The target is an ArsR/SmtB family transcription factor from the Bacillus cereus group.

Target sequence: MKGKEKKMNTKGSNIKVAIEDLEMIRTLSHPVRMQIAVELTLHTEYHVADLMGILDLPQADVSTALKYLRGKNIVAFRQEGQRRYYRLNNEKIRKIVEILI

Starting nanobody, numbered sequentially along its chain: QVQLVESGGGLVQAGGSLRLSCAASERDLRILAMGWFRQAPGKEREFVAAIIRFLGSGDYADSVKGRFTISRDNNKNTISLQMNSLKPEDTAVYYCAASRLFFGIRNEGRYKHWGQGTQVTVSS

A model of the two together, with the target as the first chain:
Amino acid sequence: MKGKEKKMNTKGSNIKVAIEDLEMIRTLSHPVRMQIAVELTLHTEYHVADLMGILDLPQADVSTALKYLRGKNIVAFRQEGQRRYYRLNNEKIRKIVEILI
Amino acid sequence: QVQLVESGGGLVQAGGSLRLSCAASERDLRILAMGWFRQAPGKEREFVAAIIRFLGSGDYADSVKGRFTISRDNNKNTISLQMNSLKPEDTAVYYCAASRLFFGIRNEGRYKHWGQGTQVTVSS
């Protein structure tokens, strides 16, 4: 799903369900990705090494999760030299996390 | 900085029940899991049960499934462990623990905050 919006049409209603929103919820159903979303809701940004320490996971696992989240536009990063500092890039996700915690 | 205080331990006859409680000294939004571990004399500390902050059901060790129920109270700072049909094998010091992570919750290494423990003794 590359950012296209698809509508579920039923007779007598025009229910709007963006495909990106459905993908977002599916993405959060994974424990590591959800944990990253929580951490980035509670703290503006983290470097990859910070997340490795928080999640107690190797760099490969953290990087895979971040790549997936970035591909869904849930996180973004800024580059400083060799370091990437990730932040939450989705206000709907922030609100969802805030409701849950 | 979070302090965990267990209560409700004691002596009970086999077949009896006890309810343990664990109160956290402050609300910390970063604590996403809380649970119970136990250690019998001469044995390794083992997982008993845990609950994730935003889920309604608990995860249980096989040895206590169906007999123990973990719950979170309305203020979200306190968890309880209802222990029914107690057996002498349940005799142990029970520890409350809290984790920043909501995965890998059976692994005691994921818990960074621990209470001092409360003794549960089940006599035959």

All structures and binding changes here are computed predictions, not measurements.

## Mutant 1

Binder L32 in CDR1 packs against target V38. Binder R100 in CDR3 forms a salt bridge with target E39, hydrogen-bonds to Y46 and, through its backbone, Q35, and rests on I54. Is the interaction likely to be reinforced by L to Y at position 32 with R to Y at position 100?

Prediction: No, likely badly undermined. No reliable binding pose emerges. Added bulk or lost charge could be responsible, and the starting nanobody remains the working design.

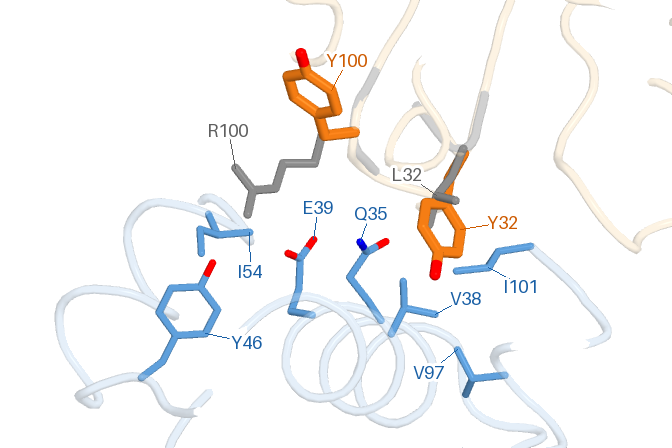
Tyrosines 32 and 100, overlaid on the earlier pose near target V38 and E39, with old side chains gray, new ones orange and target residues blue. Throughout, dashed lines are the polar contacts of just the one model drawn; some don't hold up in repeat predictions, and the text doesn't count them.

## Mutant 2

Binder F102 in CDR3 packs against target P31, M34 and Q35, and its backbone hydrogen-bonds to Q35. Keep, cut or indifferent: F to Y at position 102?

Prediction: Cut; modelled binding worsens sharply, with no trustworthy pose. This helical patch may have no room for an added hydroxyl.

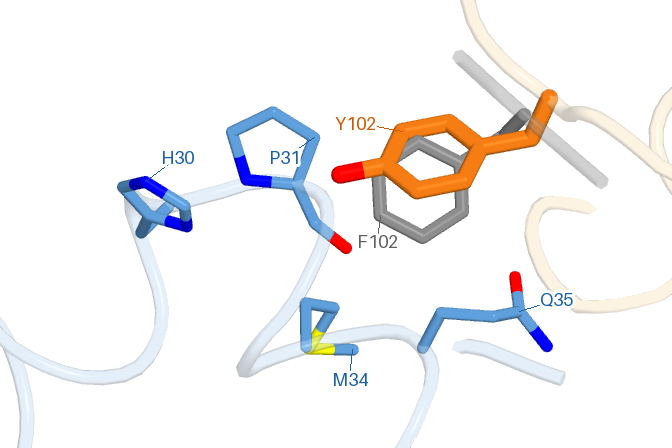
F to Y at position 102, beside target P31, M34 and Q35.

## Mutant 3

Binder R53 in CDR2 leans on target I101, while R110 in CDR3 pairs with target D56. How does R to E at position 53, with R to S at position 110, change affinity?

Prediction: Probably lowers it greatly. The nanobody cannot be placed with confidence. Serine cannot form the salt bridge and glutamate reverses a charge, but their effects are not separated.

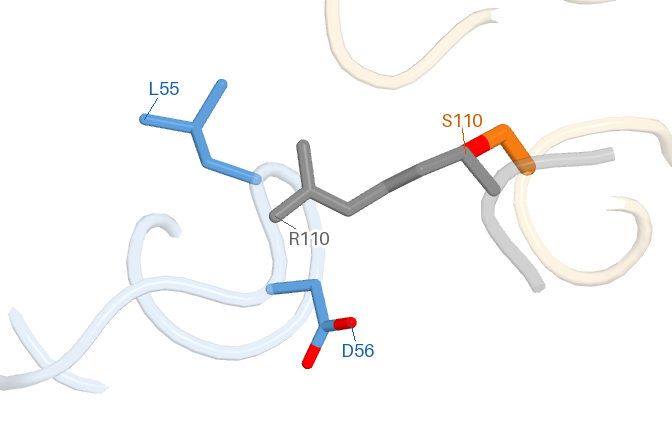
R to S at position 110, beside target L55 and D56.

## Mutant 4

Binder F103 in CDR3 lies against target P31, Q35, L55 and L57. Does F to H at position 103 help or hurt?

Prediction: It hurts modelled binding severely, leaving the pose uncertain. A smaller, polar ring probably suits this largely hydrophobic patch poorly.

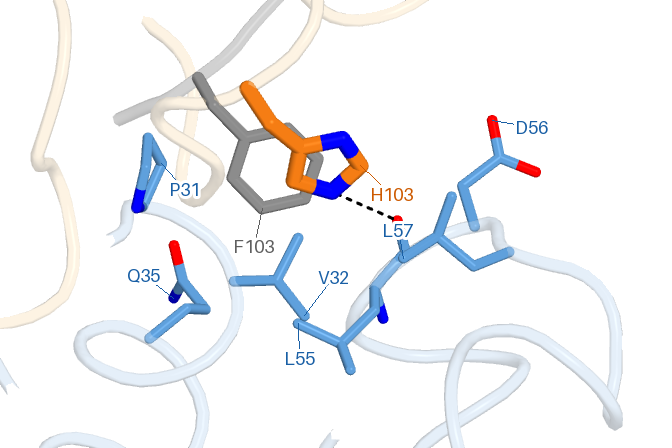
F to H at position 103, among target P31, Q35, L55 and L57.

## Mutant 5

Binder L32 touches target V38, and F102 covers target P31, M34 and Q35. What verdict would you give L to T at position 32 with F to L at position 102?

Prediction: Unfavourable; expected binding goes down. T32 finds no stable partner. L102 retains M34 and Q35 but misses P31, and binder R100 loses target Y46 and I54. Both smaller side chains may loosen the packing.

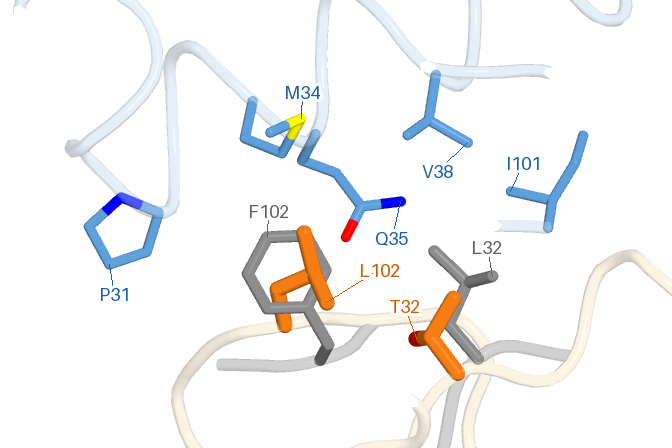
L to T at 32 and F to L at 102, near target P31, M34, Q35 and V38.

## Mutant 6

Binder L29 in CDR1 rests on target L42. If only mutants that improve binding are worth making, does L to N at position 29 qualify?

Prediction: It doesn't; computed binding falls steeply. N29 only grazes target I101. Binder L32 loses target V38, and R100 loses its bonds to E39 and Y46. A short polar side chain may offer too little packing surface to steady the loop.

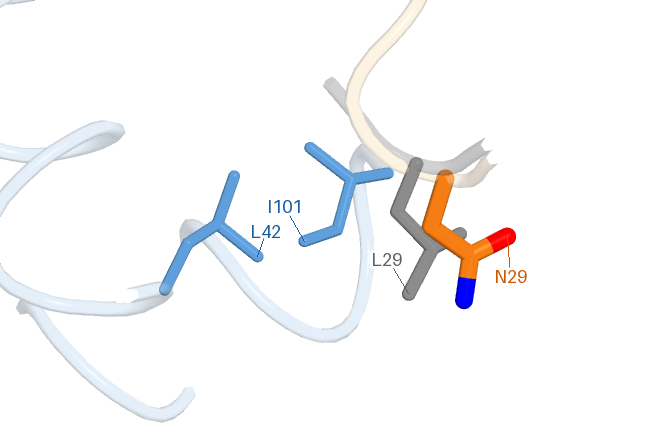
L to N at position 29, near target L42 and I101.

## Mutant 7

Binder F54 in CDR2 packs against target L100. Is the interaction likely to be reinforced by F to A at position 54?

Prediction: No, likely much weakened, and no dependable pose is found. Alanine's methyl group probably cannot replace the ring's hydrophobic contact.

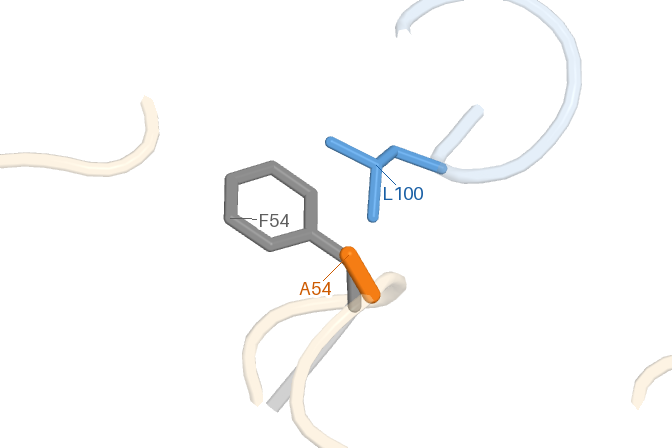
F to A at position 54, beside target L100.

## Mutant 8

Binder R110 makes a salt bridge with target D56. Keep, cut or indifferent: R to K at position 110?

Prediction: Indifferent; modelled binding is about flat. K110 preserves the salt bridge and hydrogen-bonds to the D56 backbone, suggesting that either positive side chain serves. The working design keeps arginine.

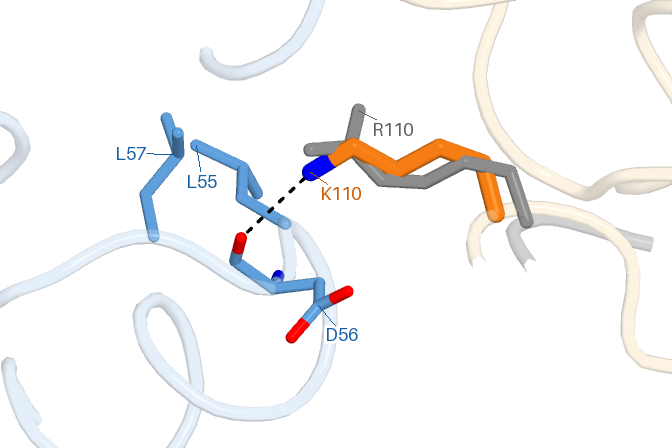
R to K at position 110, beside target L55, D56 and L57.

## Mutant 9

Binder R30 in CDR1 only brushes target L42, H43 and Y46. How does R to G at position 30 change affinity?

Prediction: Probably lowers it greatly, with no credible pose. Such light contacts do not explain the loss. Glycine may make the loop too flexible or remove a useful charge.

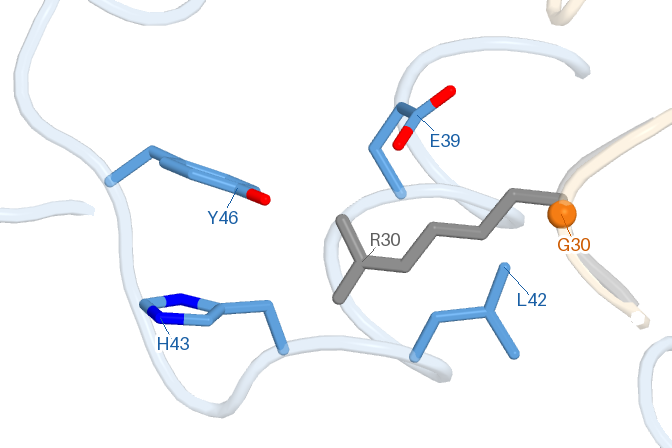
R to G at position 30, near target E39, L42, H43 and Y46.

## Mutant 10

Binder R53 touches target I101, and F102 sits on target P31, M34 and Q35. Does R to L at position 53, with F to I at position 102, help or hurt?

Prediction: It helps modelled binding, and this becomes the working design. I102 keeps the phenylalanine's contacts, including the backbone hydrogen bond. L53 has no lasting target contact, but binder R27 now hydrogen-bonds to the backbone of target I101. Isoleucine may fit the helix more snugly, or losing R53 may make room for R27; neither mutation can be credited alone.

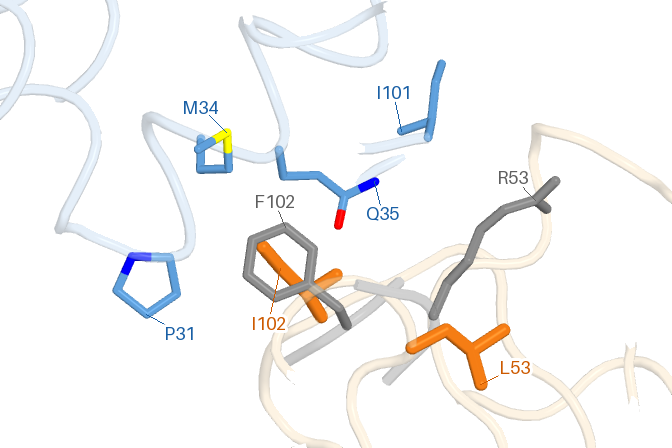
R to L at 53 and F to I at 102, near target P31, M34, Q35 and I101.

## Mutant 11

In the new working design, binder R27 in CDR1 bonds to the backbone of target I101, and F103 contacts target P31, V32, Q35, L55 and L57. What verdict would you give R to T at position 27 with F to Q at position 103?

Prediction: Strongly unfavourable for expected binding, with no reliable pose. Threonine lacks arginine's reach and glutamine puts a polar group on a hydrophobic patch, so either could contribute.

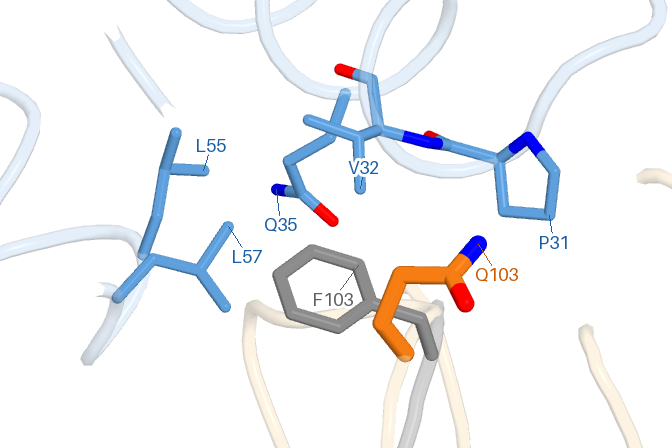
F to Q at position 103, overlaid on the earlier pose near target P31, V32, L55 and L57.

## Mutant 12

Binder L29 lies on target L42, and F103 spans the patch from target P31 to L57. Does L to Y at position 29, with F to H at position 103, qualify as an improvement?

Prediction: It doesn't; computed binding drops heavily. Y29 holds no consistent contact. H103 touches V32, L55 and L57 and hydrogen-bonds to the L55 backbone, but loses P31 and Q35. Binder R30 takes over target E39 from R100, which also leaves I54. Histidine fared poorly alone, so tyrosine's share is unclear.

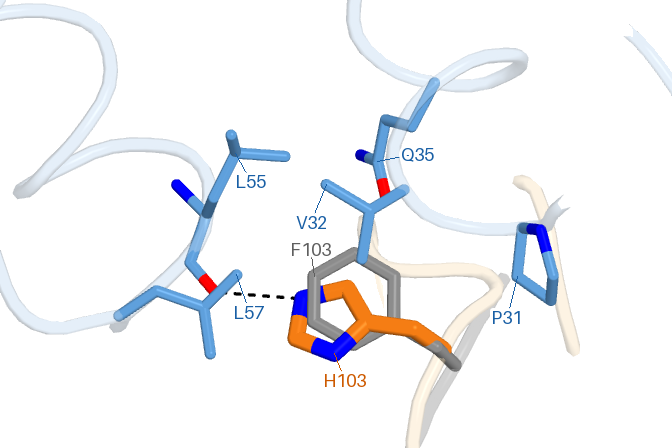
F to H at position 103, among target P31, V32, Q35, L55 and L57.

## Mutant 13

Binder R100 engages target Q35, E39 and I54, while I102 packs against target P31, M34 and Q35. Is the interaction likely to be reinforced by R to D at position 100 with I to Y at position 102?

Prediction: No, likely badly undermined, and the pose is unresolved. Aspartate probably repels E39, and tyrosine at 102 has already fared poorly alone.

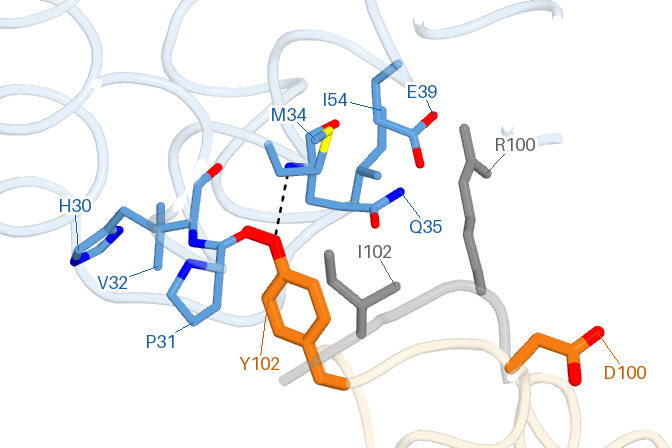
R to D at 100 and I to Y at 102, near target P31, M34, Q35 and E39.

## Mutant 14

Binder R100 pairs with target E39, rests on I54 and bonds through its backbone to Q35. Keep, cut or indifferent: R to H at position 100?

Prediction: Cut; modelled binding worsens. Only the backbone hydrogen bond survives. Shorter and mostly uncharged, histidine probably cannot supply either the salt bridge or the packing.

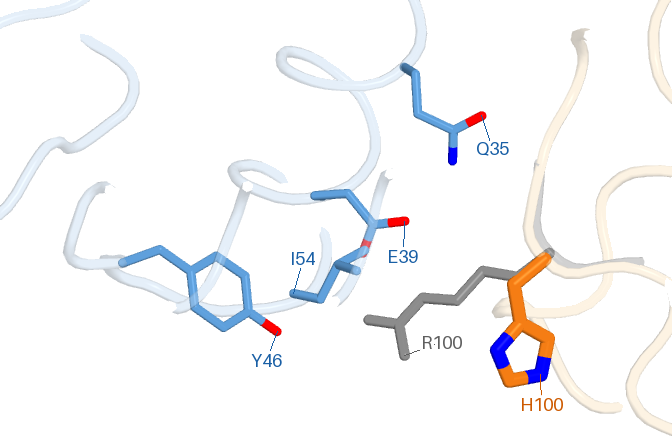
R to H at position 100, near target Q35, E39, Y46 and I54.

## Mutant 15

Binder R27 reaches the backbone of target I101, and F103 covers target P31, V32, Q35, L55 and L57. How does R to G at position 27, with F to A at position 103, change affinity?

Prediction: Probably lowers it greatly. No convincing pose remains. Both side chains are stripped away, so the lost hydrogen bond and the uncovered patch may each matter.

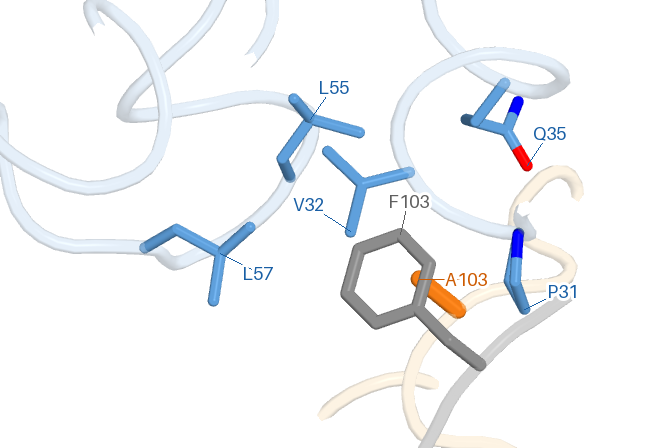
F to A at position 103, among target P31, V32, Q35, L55 and L57.

## Mutant 16

Binder R100 contacts target Q35, E39 and I54, and I102 contacts target P31, M34 and Q35. Does R to T at position 100, with I to F at position 102, help or hurt?

Prediction: It hurts expected binding severely, with no settled pose. The starting nanobody tolerates F102, so the lost arginine is the likelier cause, though it is not isolated here.

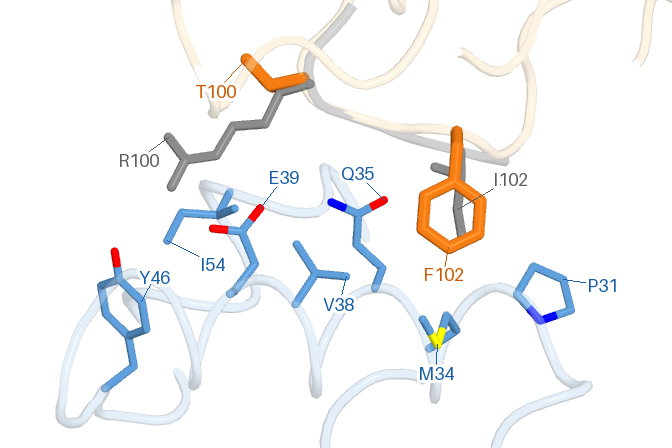
R to T at 100 and I to F at 102, near target P31, M34, E39 and I54.

## Mutant 17

Binder L29 still packs against target L42. What verdict would you give L to K at position 29?

Prediction: Favourable; modelled binding goes up, and the mutation joins the working design. K29 packs against target I101 instead. Lysine's long, flexible carbon chain may reach a surface that asparagine and tyrosine use poorly. No salt bridge is seen for it, and the contact swap alone does not clearly explain the gain.

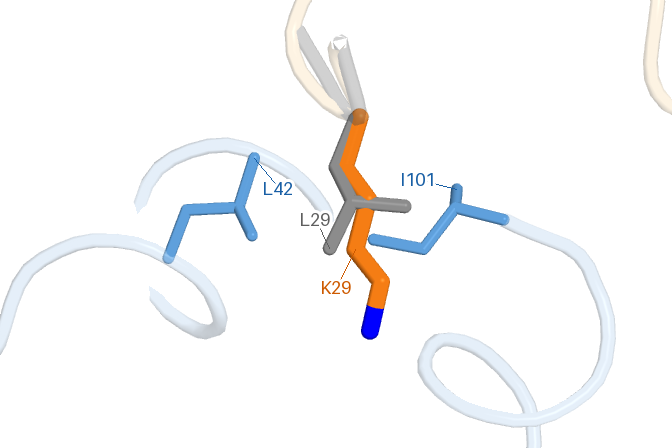
L to K at position 29, near target L42 and I101.

## What the target wants

The best design carries K29, L53 and I102. It has a confidently modelled interface and is predicted to bind far better than the start.

Final sequence: QVQLVESGGGLVQAGGSLRLSCAASERDKRILAMGWFRQAPGKEREFVAAIILFLGSGDYADSVKGRFTISRDNNKNTISLQMNSLKPEDTAVYYCAASRLIFGIRNEGRYKHWGQGTQVTVSS

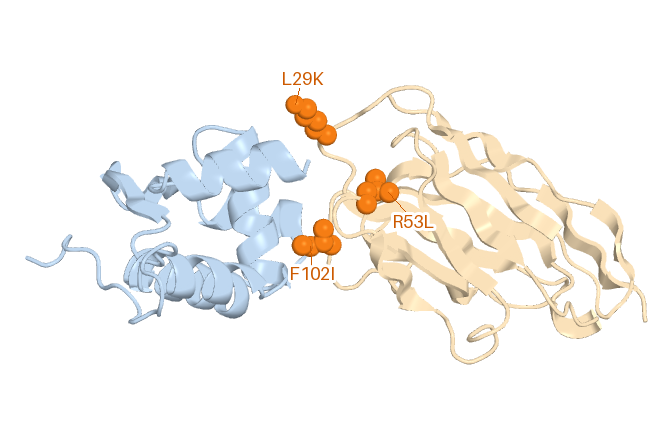
The final complex, with the target pale blue, the binder pale orange and the mutated side chains as orange spheres.

The predictions favour a hydrophobic CDR3 core, with binder L101 on target Q35 and L55, I102 on P31, M34 and Q35, and F103 on P31, V32, Q35, L55 and L57. Positive side chains flank it: arginine at 100 for target E39, and arginine or lysine at 110 for D56. The backbones of binder residues 100 and 102 hydrogen-bond to Q35.

Outside CDR3, they favour binder F54 against target M34 and L100, L32 against V38, and the long side chain of K29 against I101. Leucine at 53 is supported only together with I102.

They argue against tyrosine at 102, polar or small residues at 103, replacing R100, alanine at 54, asparagine at 29 and glycine at 30. Keeping R27 and L32 is prudent, although both are changed only alongside other mutations.